# Nanobody design review: large ribosomal subunit protein uL18

Target, bacterial large ribosomal subunit protein uL18: MPKDKNSQRLRNVRHARVRKKVEGSPEQPRLCVFRSLKSIYAQVIDDSQGHTLASASSRESAISGAKSTGKTNSANQVGKLIAERAVSNGVSKVVFDRGGYKYHGRVKALADGAREGGLTF

Starting nanobody, numbered sequentially along the chain: EVQLVESGGGLVQPGGSLTLSCAASGFTVSKLDMAWYRQAPGKKRELVAYINLMGNTLYMKSVKGRFTISRDNAKNSVYLQMNSLRAEDTAVYYCAADDDEYEKEYWGQGTLVTVSS

Backbone model:
């Protein structure tokens, strides 16, 4: 399978990003993270159909209204929210796709929240 | 200096298609997360499509299945293929890049898409 050959040049210092493509299955959908400067987004995706089973973001009013606790706490709340929504749709096990980001800070906080909310990975 | 220059906007009939282009300079598009946003008159700017470094994509609900974001590393560009256009897609579309390492956002000047019969 061809991968994006140019991304290897940009990883010359190994900023701890995971290069391996993560694939979910129908029994274990993919929890995918998108981290922008001011926001963090998560989706649980059934890769066999390209179907989004659940989504959550830090821009939702319930989370943005608690912004005094900072970006890391907001990310944890997104994790709990995506887990609640995924569990409501019958999903309990996922494969975590950290999107090429380091597993720390907001990404780790989201993962921790998702586990606390009932997702296994 | 980082610059993002959008092109490809214009007038199109409902059901039509457009391809927006975003040419980047001052950085390599494969090094940053890239996105398209849009802003209709009197409305807040909203995320349309996002592509992270690993090629994962995220779309707003109303455009999923109709729009496709892609990255062309050889041309240092990002594209938004817009199919089955609707009047509600009328907006100024902005290309953006997120530089997580330096906590900066970069924005283009926007390109207008008008969907009207």
């Amino acid at each position: 399978m061809p991968k994006d050959k140019n991304s290897q040049r940009l990883r010359n210092v190994r900023h701890a990003r995971v290069r391996k493509k993560v694939e979910g299955s129908p029994e274990q959908p993919r929890l995918c993270v998108f981290r922008s400067l001011k926001s963090i987004y998560a989706q649980v995706i059934d890769d066999s159909q390209g179907h989004t089973l659940a989504s959550a973001s830090s821009r939702e009013s319930a989370i943005s209204g608690a912004k005094s606790t900072g970006k890391t706490n907001s990310a944890n709340q997104v994790g709990k929210l995506i887990a609640e929504r995924a569990v409501s749709n019958g999903v309990s096990k996922v494969v975590f796709d950290r999107g090429g980001y380091k597993y720390h800070g907001r990404v780790k906080a989201l993962a921790d929240g998702a586990r606390e909310g009932g997702l296994t990975f | 200096e980082v610059q993002l220059v959008e092109s490809g906007g214009g007038l199109v009939q409902p059901g039509g298609s457009l391809t927006l282009s975003c040419a980047a300079s001052g950085f390599t598009v494969s090094k940053l997360d890239m996105a398209w946003y849009r802003q209709a008159p009197g409305k807040k700017r909203e995320l349309v499509a996002y592509i992270n470094l690993m090629g994962n994509t995220l779309y707003m609900k109303s455009v999923k299945g109709r729009f496709t974001i892609s990255r062309d590393n050889a041309k240092n560009s990002v594209y938004l293929q817009m199919n089955s256009l609707r009047a509600e897609d009328t907006a100024v579309y902005y290309c953006a890049a997120d530089d997580d390492e330096y906590e900066k956002e970069y924005w283009g000047q926007g390109t207008l898409v008008t969907v009207s019969s």

All structures and binding outcomes here are predicted, not measured.

## CDR2 and the target's strands and glycine loop

Step 1 makes the replacement M54->G in the starting nanobody, the first template, and predicted recognition of the target is about unchanged. Methionine rests against target R19, G99 and G100. Glycine gives up that packing, but it and binder L53 form backbone hydrogen bonds with target G99, which may compensate. The template keeps M54.

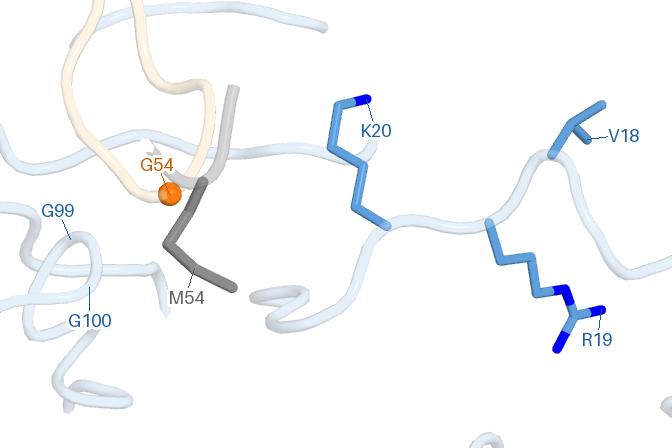
M54->G near target R19, G99 and G100, with the old side chain gray, the new residue orange and target residues blue. Each close-up shows one of several predicted models, with close polar atoms joined by dashes; the text counts only contacts that most of the models share.

Step 2 combines L53->K and N56->S, and the computed effect is strongly favorable for binding. L53 only grazes target G99, whereas lysine lies along G100 and Y101. Serine keeps asparagine's hydrogen bond to target R30 and its contact with F34, while giving up D97 and C32. Lysine's reach or serine's compactness could be responsible, but neither is tested alone. Both enter the template.

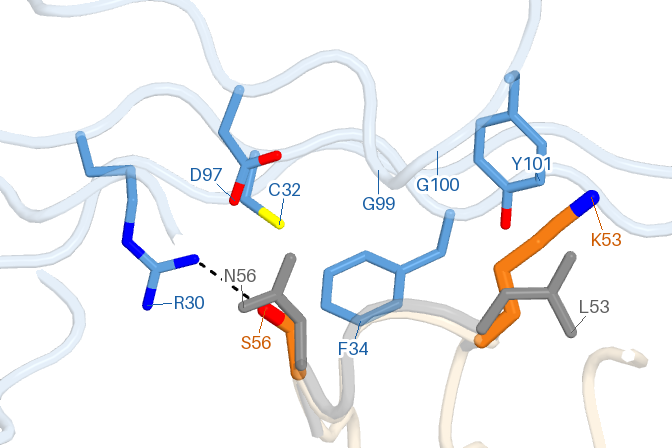
L53->K and N56->S with target R30, F34, D97, G100 and Y101.

Step 3 tries L58->M, and the modelled variant binds far less favorably than the template. Leucine sits against target F34, Y41 and Q43, a largely aromatic patch suited to a branched hydrophobic group. The variant cannot be placed reliably, so its contacts offer no explanation.

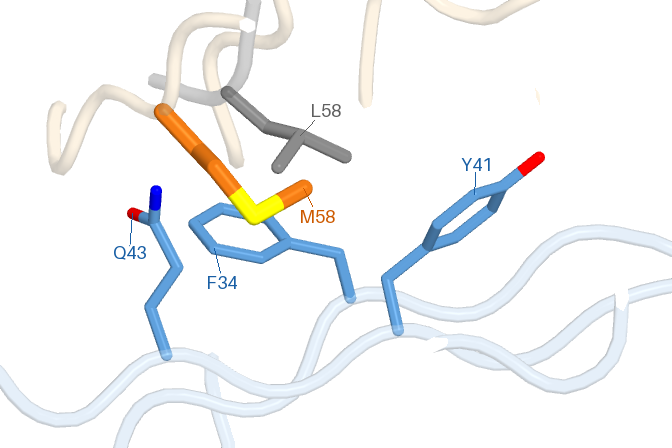
L58->M beside target F34, Y41 and Q43.

Step 4 introduces K53->Y, likely a much poorer binder than the template. No dependable pose emerges. A rigid ring may be unable to follow target G100 and Y101 as the flexible lysine does.

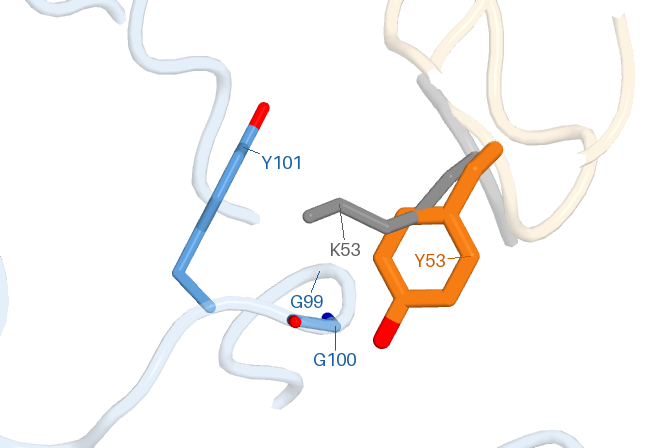
K53->Y, laid onto the template's pose, near target G99, G100 and Y101.

In step 5, following N52->S, predicted affinity decreases sharply. Asparagine hydrogen bonds to the backbone of target V33 and leans on F34. Serine may be too short to do the same, although the variant's placement is uncertain. The template remains that of step 2.

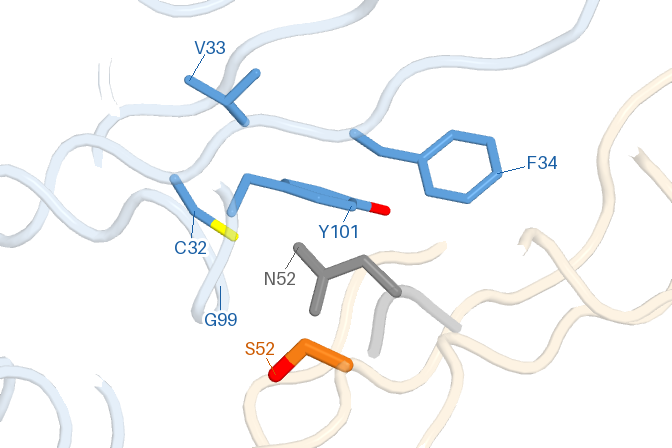
N52->S with target C32, V33 and F34.

## CDR3 beside target R35 to L37

Step 6 makes D98->Y, and predicted recognition of the target is better. Aspartate touches only target S36, while tyrosine spans R35, S36 and L37, suggesting that this stretch suits a broad ring. Elsewhere, binder K53 gains a hydrogen bond to the backbone of target G100, while binder Y50, K53 and D100 lose packing against target S36, Y101 and R35, respectively. Y98 joins the template.

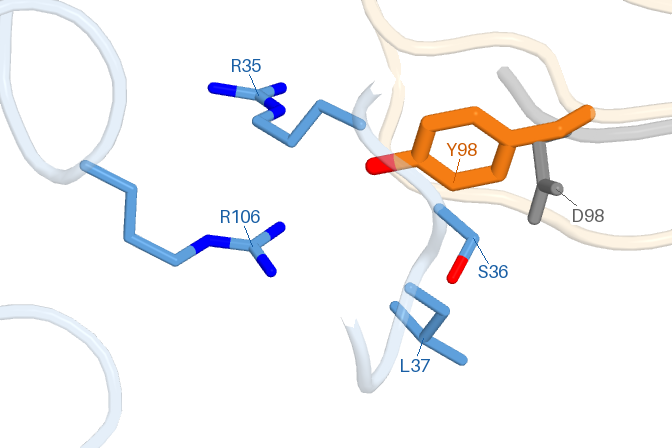
D98->Y alongside target R35, S36, L37 and R106.

## CDR2 around target F34

Step 7 tests S56->Q, with a computed effect that is strongly unfavorable for binding. Serine hydrogen bonds to target R30 and touches F34. The variant has no trustworthy pose, but crowding by the longer glutamine is plausible, and would fit the earlier result in which serine replaces asparagine.

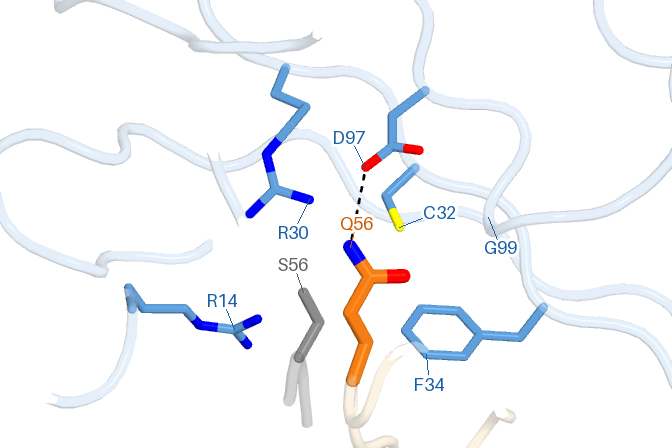
S56->Q among target R30, C32, F34 and D97.

Step 8 pairs Y50->F with L58->I, and the modelled variant binds far less favorably than the template. Y50 contacts target F34 and hydrogen bonds to the backbone of R35, and phenylalanine lacks the hydroxyl for such a bond. Isoleucine changes the shape offered to target F34, Y41 and Q43. The complex is not confidently modelled, and either replacement could be responsible.

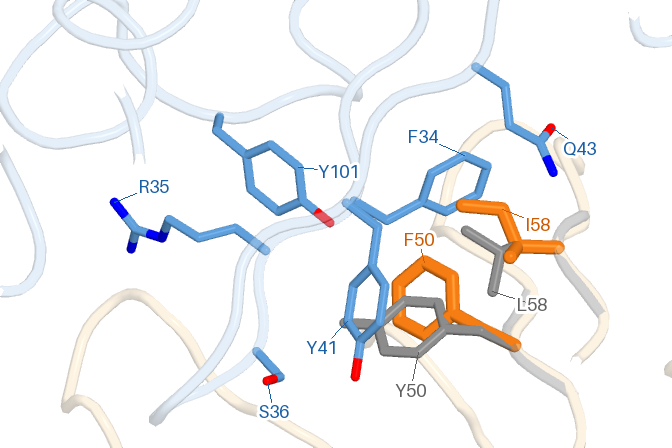
Y50->F and L58->I, laid onto the template's pose, with target F34, R35, Y41 and Q43.

Step 9 makes Y50->A, likely a much poorer binder than the template. Alanine still touches target F34 but loses the bond to R35. The pose shifts: binder D33 and A35 meet target F34, binder N52 leaves it, and binder K53 loses target G100. Tyrosine therefore seems to help position its neighbors. The template keeps Y50, S56 and L58.

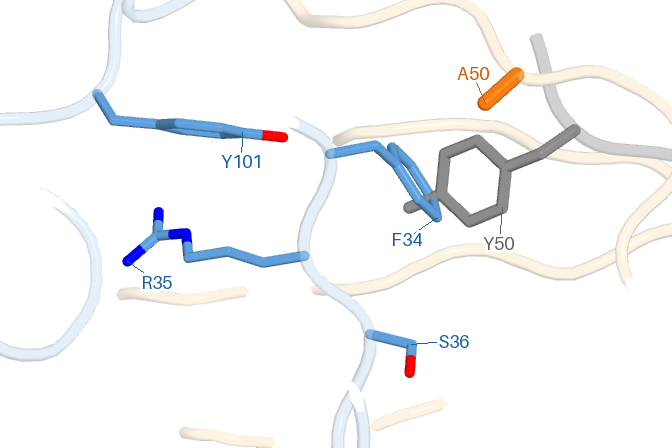
Y50->A near target F34, R35, S36 and Y101.

## CDR1 and CDR3 around target Y101

In step 10, following D33->Y in CDR1, predicted affinity decreases sharply. Aspartate hydrogen bonds to target Y101 and rests against it. Tyrosine keeps the packing and bonds instead to the backbone of target G99 and Y101. However, binder K53 loses target G100 and binder M54 loses target G99, so the ring may make its contacts at CDR2's expense.

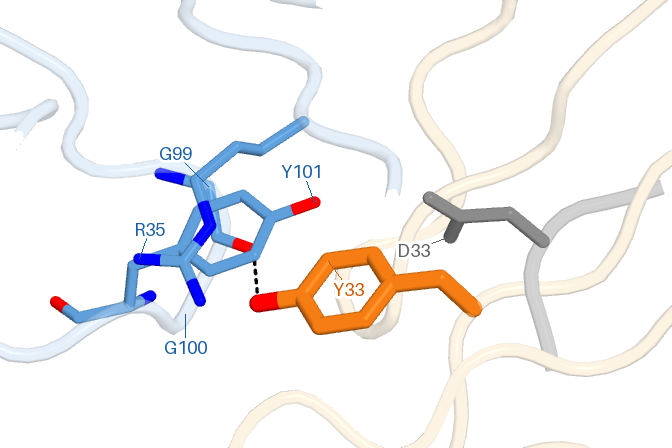
D33->Y beside target G99, G100 and Y101.

Step 11 makes D100->Y in CDR3, and predicted recognition of the target is poorer. Both residues contact target Y101, but a hydrogen bond from the binder's backbone to target R35 gives way to one with the backbone of target G100. Losing a negative charge near that arginine may also matter. Both aspartates stay in the template.

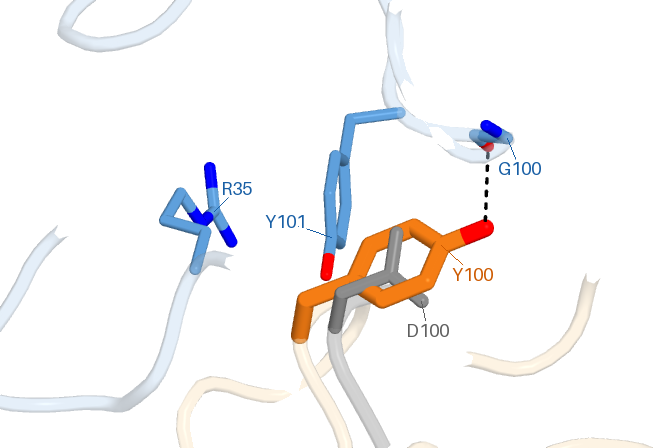
D100->Y with target R35, G100 and Y101.

## The CDR2 and CDR3 flanks

Step 12 tries T57->I in CDR2, and the computed effect is favorable for binding. Threonine and isoleucine both merely brush target F34 and Q43, so the contacts do not explain the gain. I57 is carried into the template.

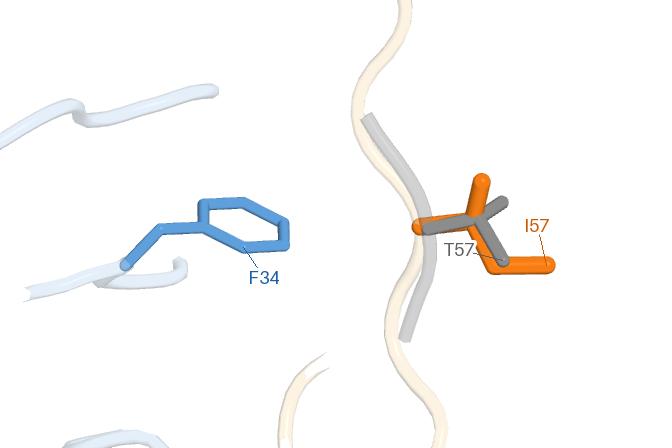
T57->I near target F34, with the old binder laid onto the new pose.

Step 13 introduces M54->H, and the modelled variant binds far less favorably than the template. Histidine retains target G99 and G100 but loses R19, and binder N52 loses its bond to target V33. Since glycine is tolerated on the starting template, an ill-fitting ring is a likelier cause than the missing methionine contact alone.

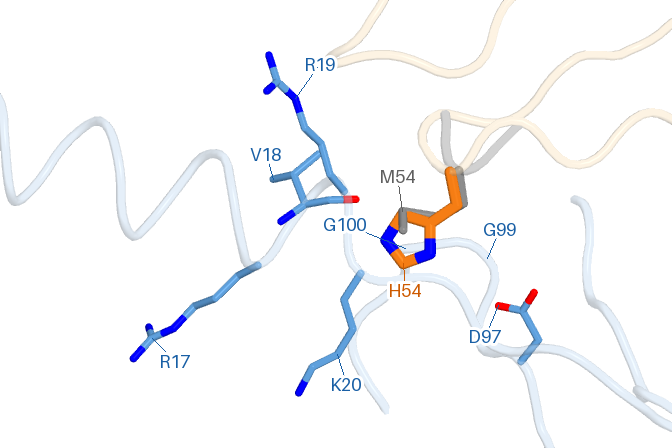
M54->H among target R19, G99 and G100.

Step 14 combines E105->Y and Y106->N in CDR3, likely giving a poorer binder than the template. Binder position 105 touches target L37 either way, and position 106 has no lasting contact. Binder Y98 loses its packing against target R35, while binder D100 gains a salt bridge to it. This rearrangement may be costly, but the two replacements cannot be separated.

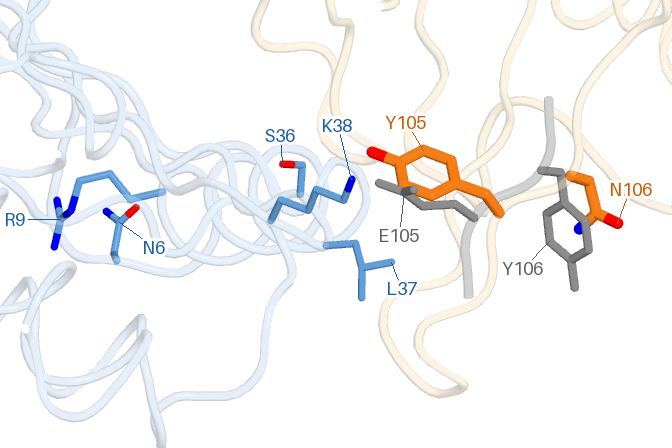
E105->Y and Y106->N with target N6, R9, L37 and K38.

In step 15, following I57->L, predicted affinity decreases. Leucine also only skims target F34 and Q43. Despite new hydrogen bonds elsewhere, binder N52 loses its bond to target V33 and binder M54 loses target R19, suggesting that side-chain shape here affects CDR2 indirectly.

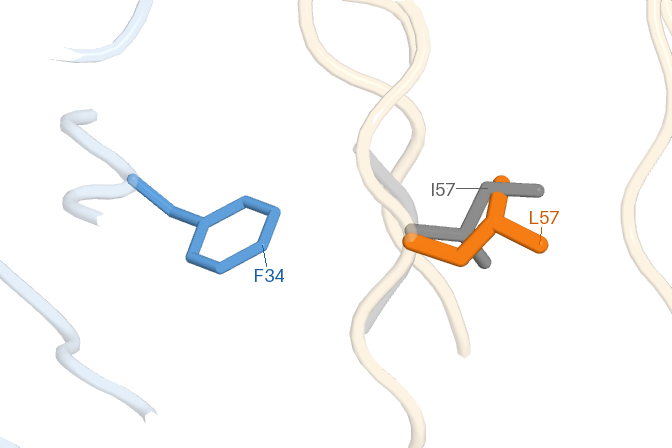
I57->L near target F34.

Step 16 makes Y106->L, and predicted recognition of the target is essentially intact. Neither side chain engages the target steadily, which probably accounts for the tolerance. A new hydrogen bond from the backbone of binder R45 to target R59 brings no evident benefit. The template remains that of step 12.

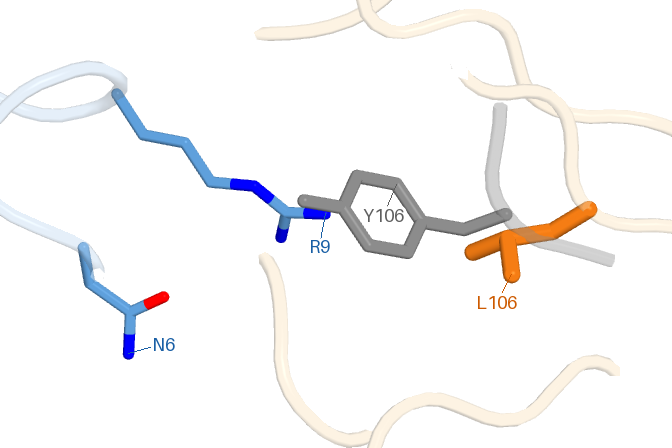
Y106->L with target N6 and R9.

## The patch at target F34, Y41 and Q43

Step 17 repeats L58->M on the current template, and the computed effect is unfavorable for binding. This time methionine can be placed, and it meets target F34, Y41 and Q43 as leucine does. Binder E105 gains a bond to the backbone of target L37, but binder N52 loses its bond to target V33. The longer side chain may seat CDR2 less well, and L58 stays.

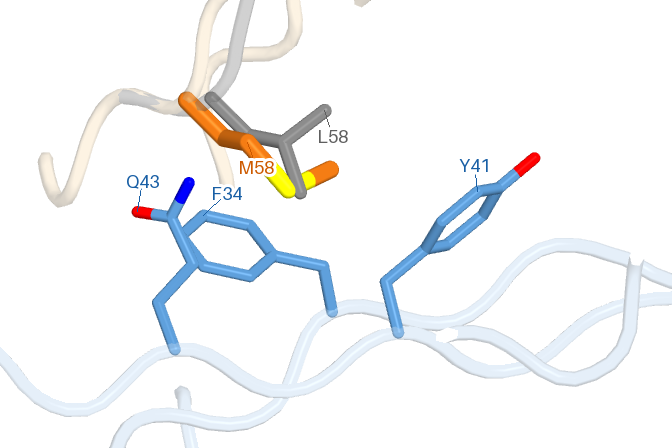
L58->M against target F34, Y41 and Q43.

## The interface as a whole

The best design in the series is the step 12 template, carrying L53->K, N56->S, T57->I and D98->Y. It is predicted to bind far better than the start, with moderate confidence in the modelled interface.

Final sequence: EVQLVESGGGLVQPGGSLTLSCAASGFTVSKLDMAWYRQAPGKKRELVAYINKMGSILYMKSVKGRFTISRDNAKNSVYLQMNSLRAEDTAVYYCAAYDDEYEKEYWGQGTLVTVSS

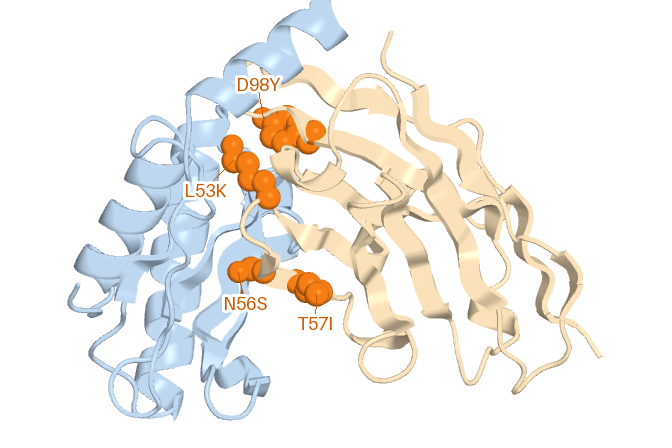
The final complex, with the target pale blue, the binder pale orange and side chains that differ from the start as orange spheres.

The predictions favor an interface carried by CDR2 around target F34. That means tyrosine at binder position 50 and asparagine at 52, both bonding to the target's backbone, a small polar residue at 56 beside target R30, and leucine at 58 on the aromatic patch. Isoleucine is preferred at 57 despite little direct contact.

Along target G99 to Y101, the models favor the binder's flexible K53 and M54 together with its aspartates at 33 and 100, though glycine also serves at 54 in the starting design. K53 shares its credit with S56 and lies close to the like charge of target R19. Target R35 to L37 suits a tyrosine at binder position 98.

The predictions argue against rings at binder positions 33, 53, 54 and 100, shorter side chains at 50 and 52, glutamine at 56, leucine at 57 and methionine at 58. Several poorer variants gain hydrogen bonds while CDR2 loses contacts, so a new contact is most promising when binder N52 keeps its bond to target V33 and binder K53 stays against target G100.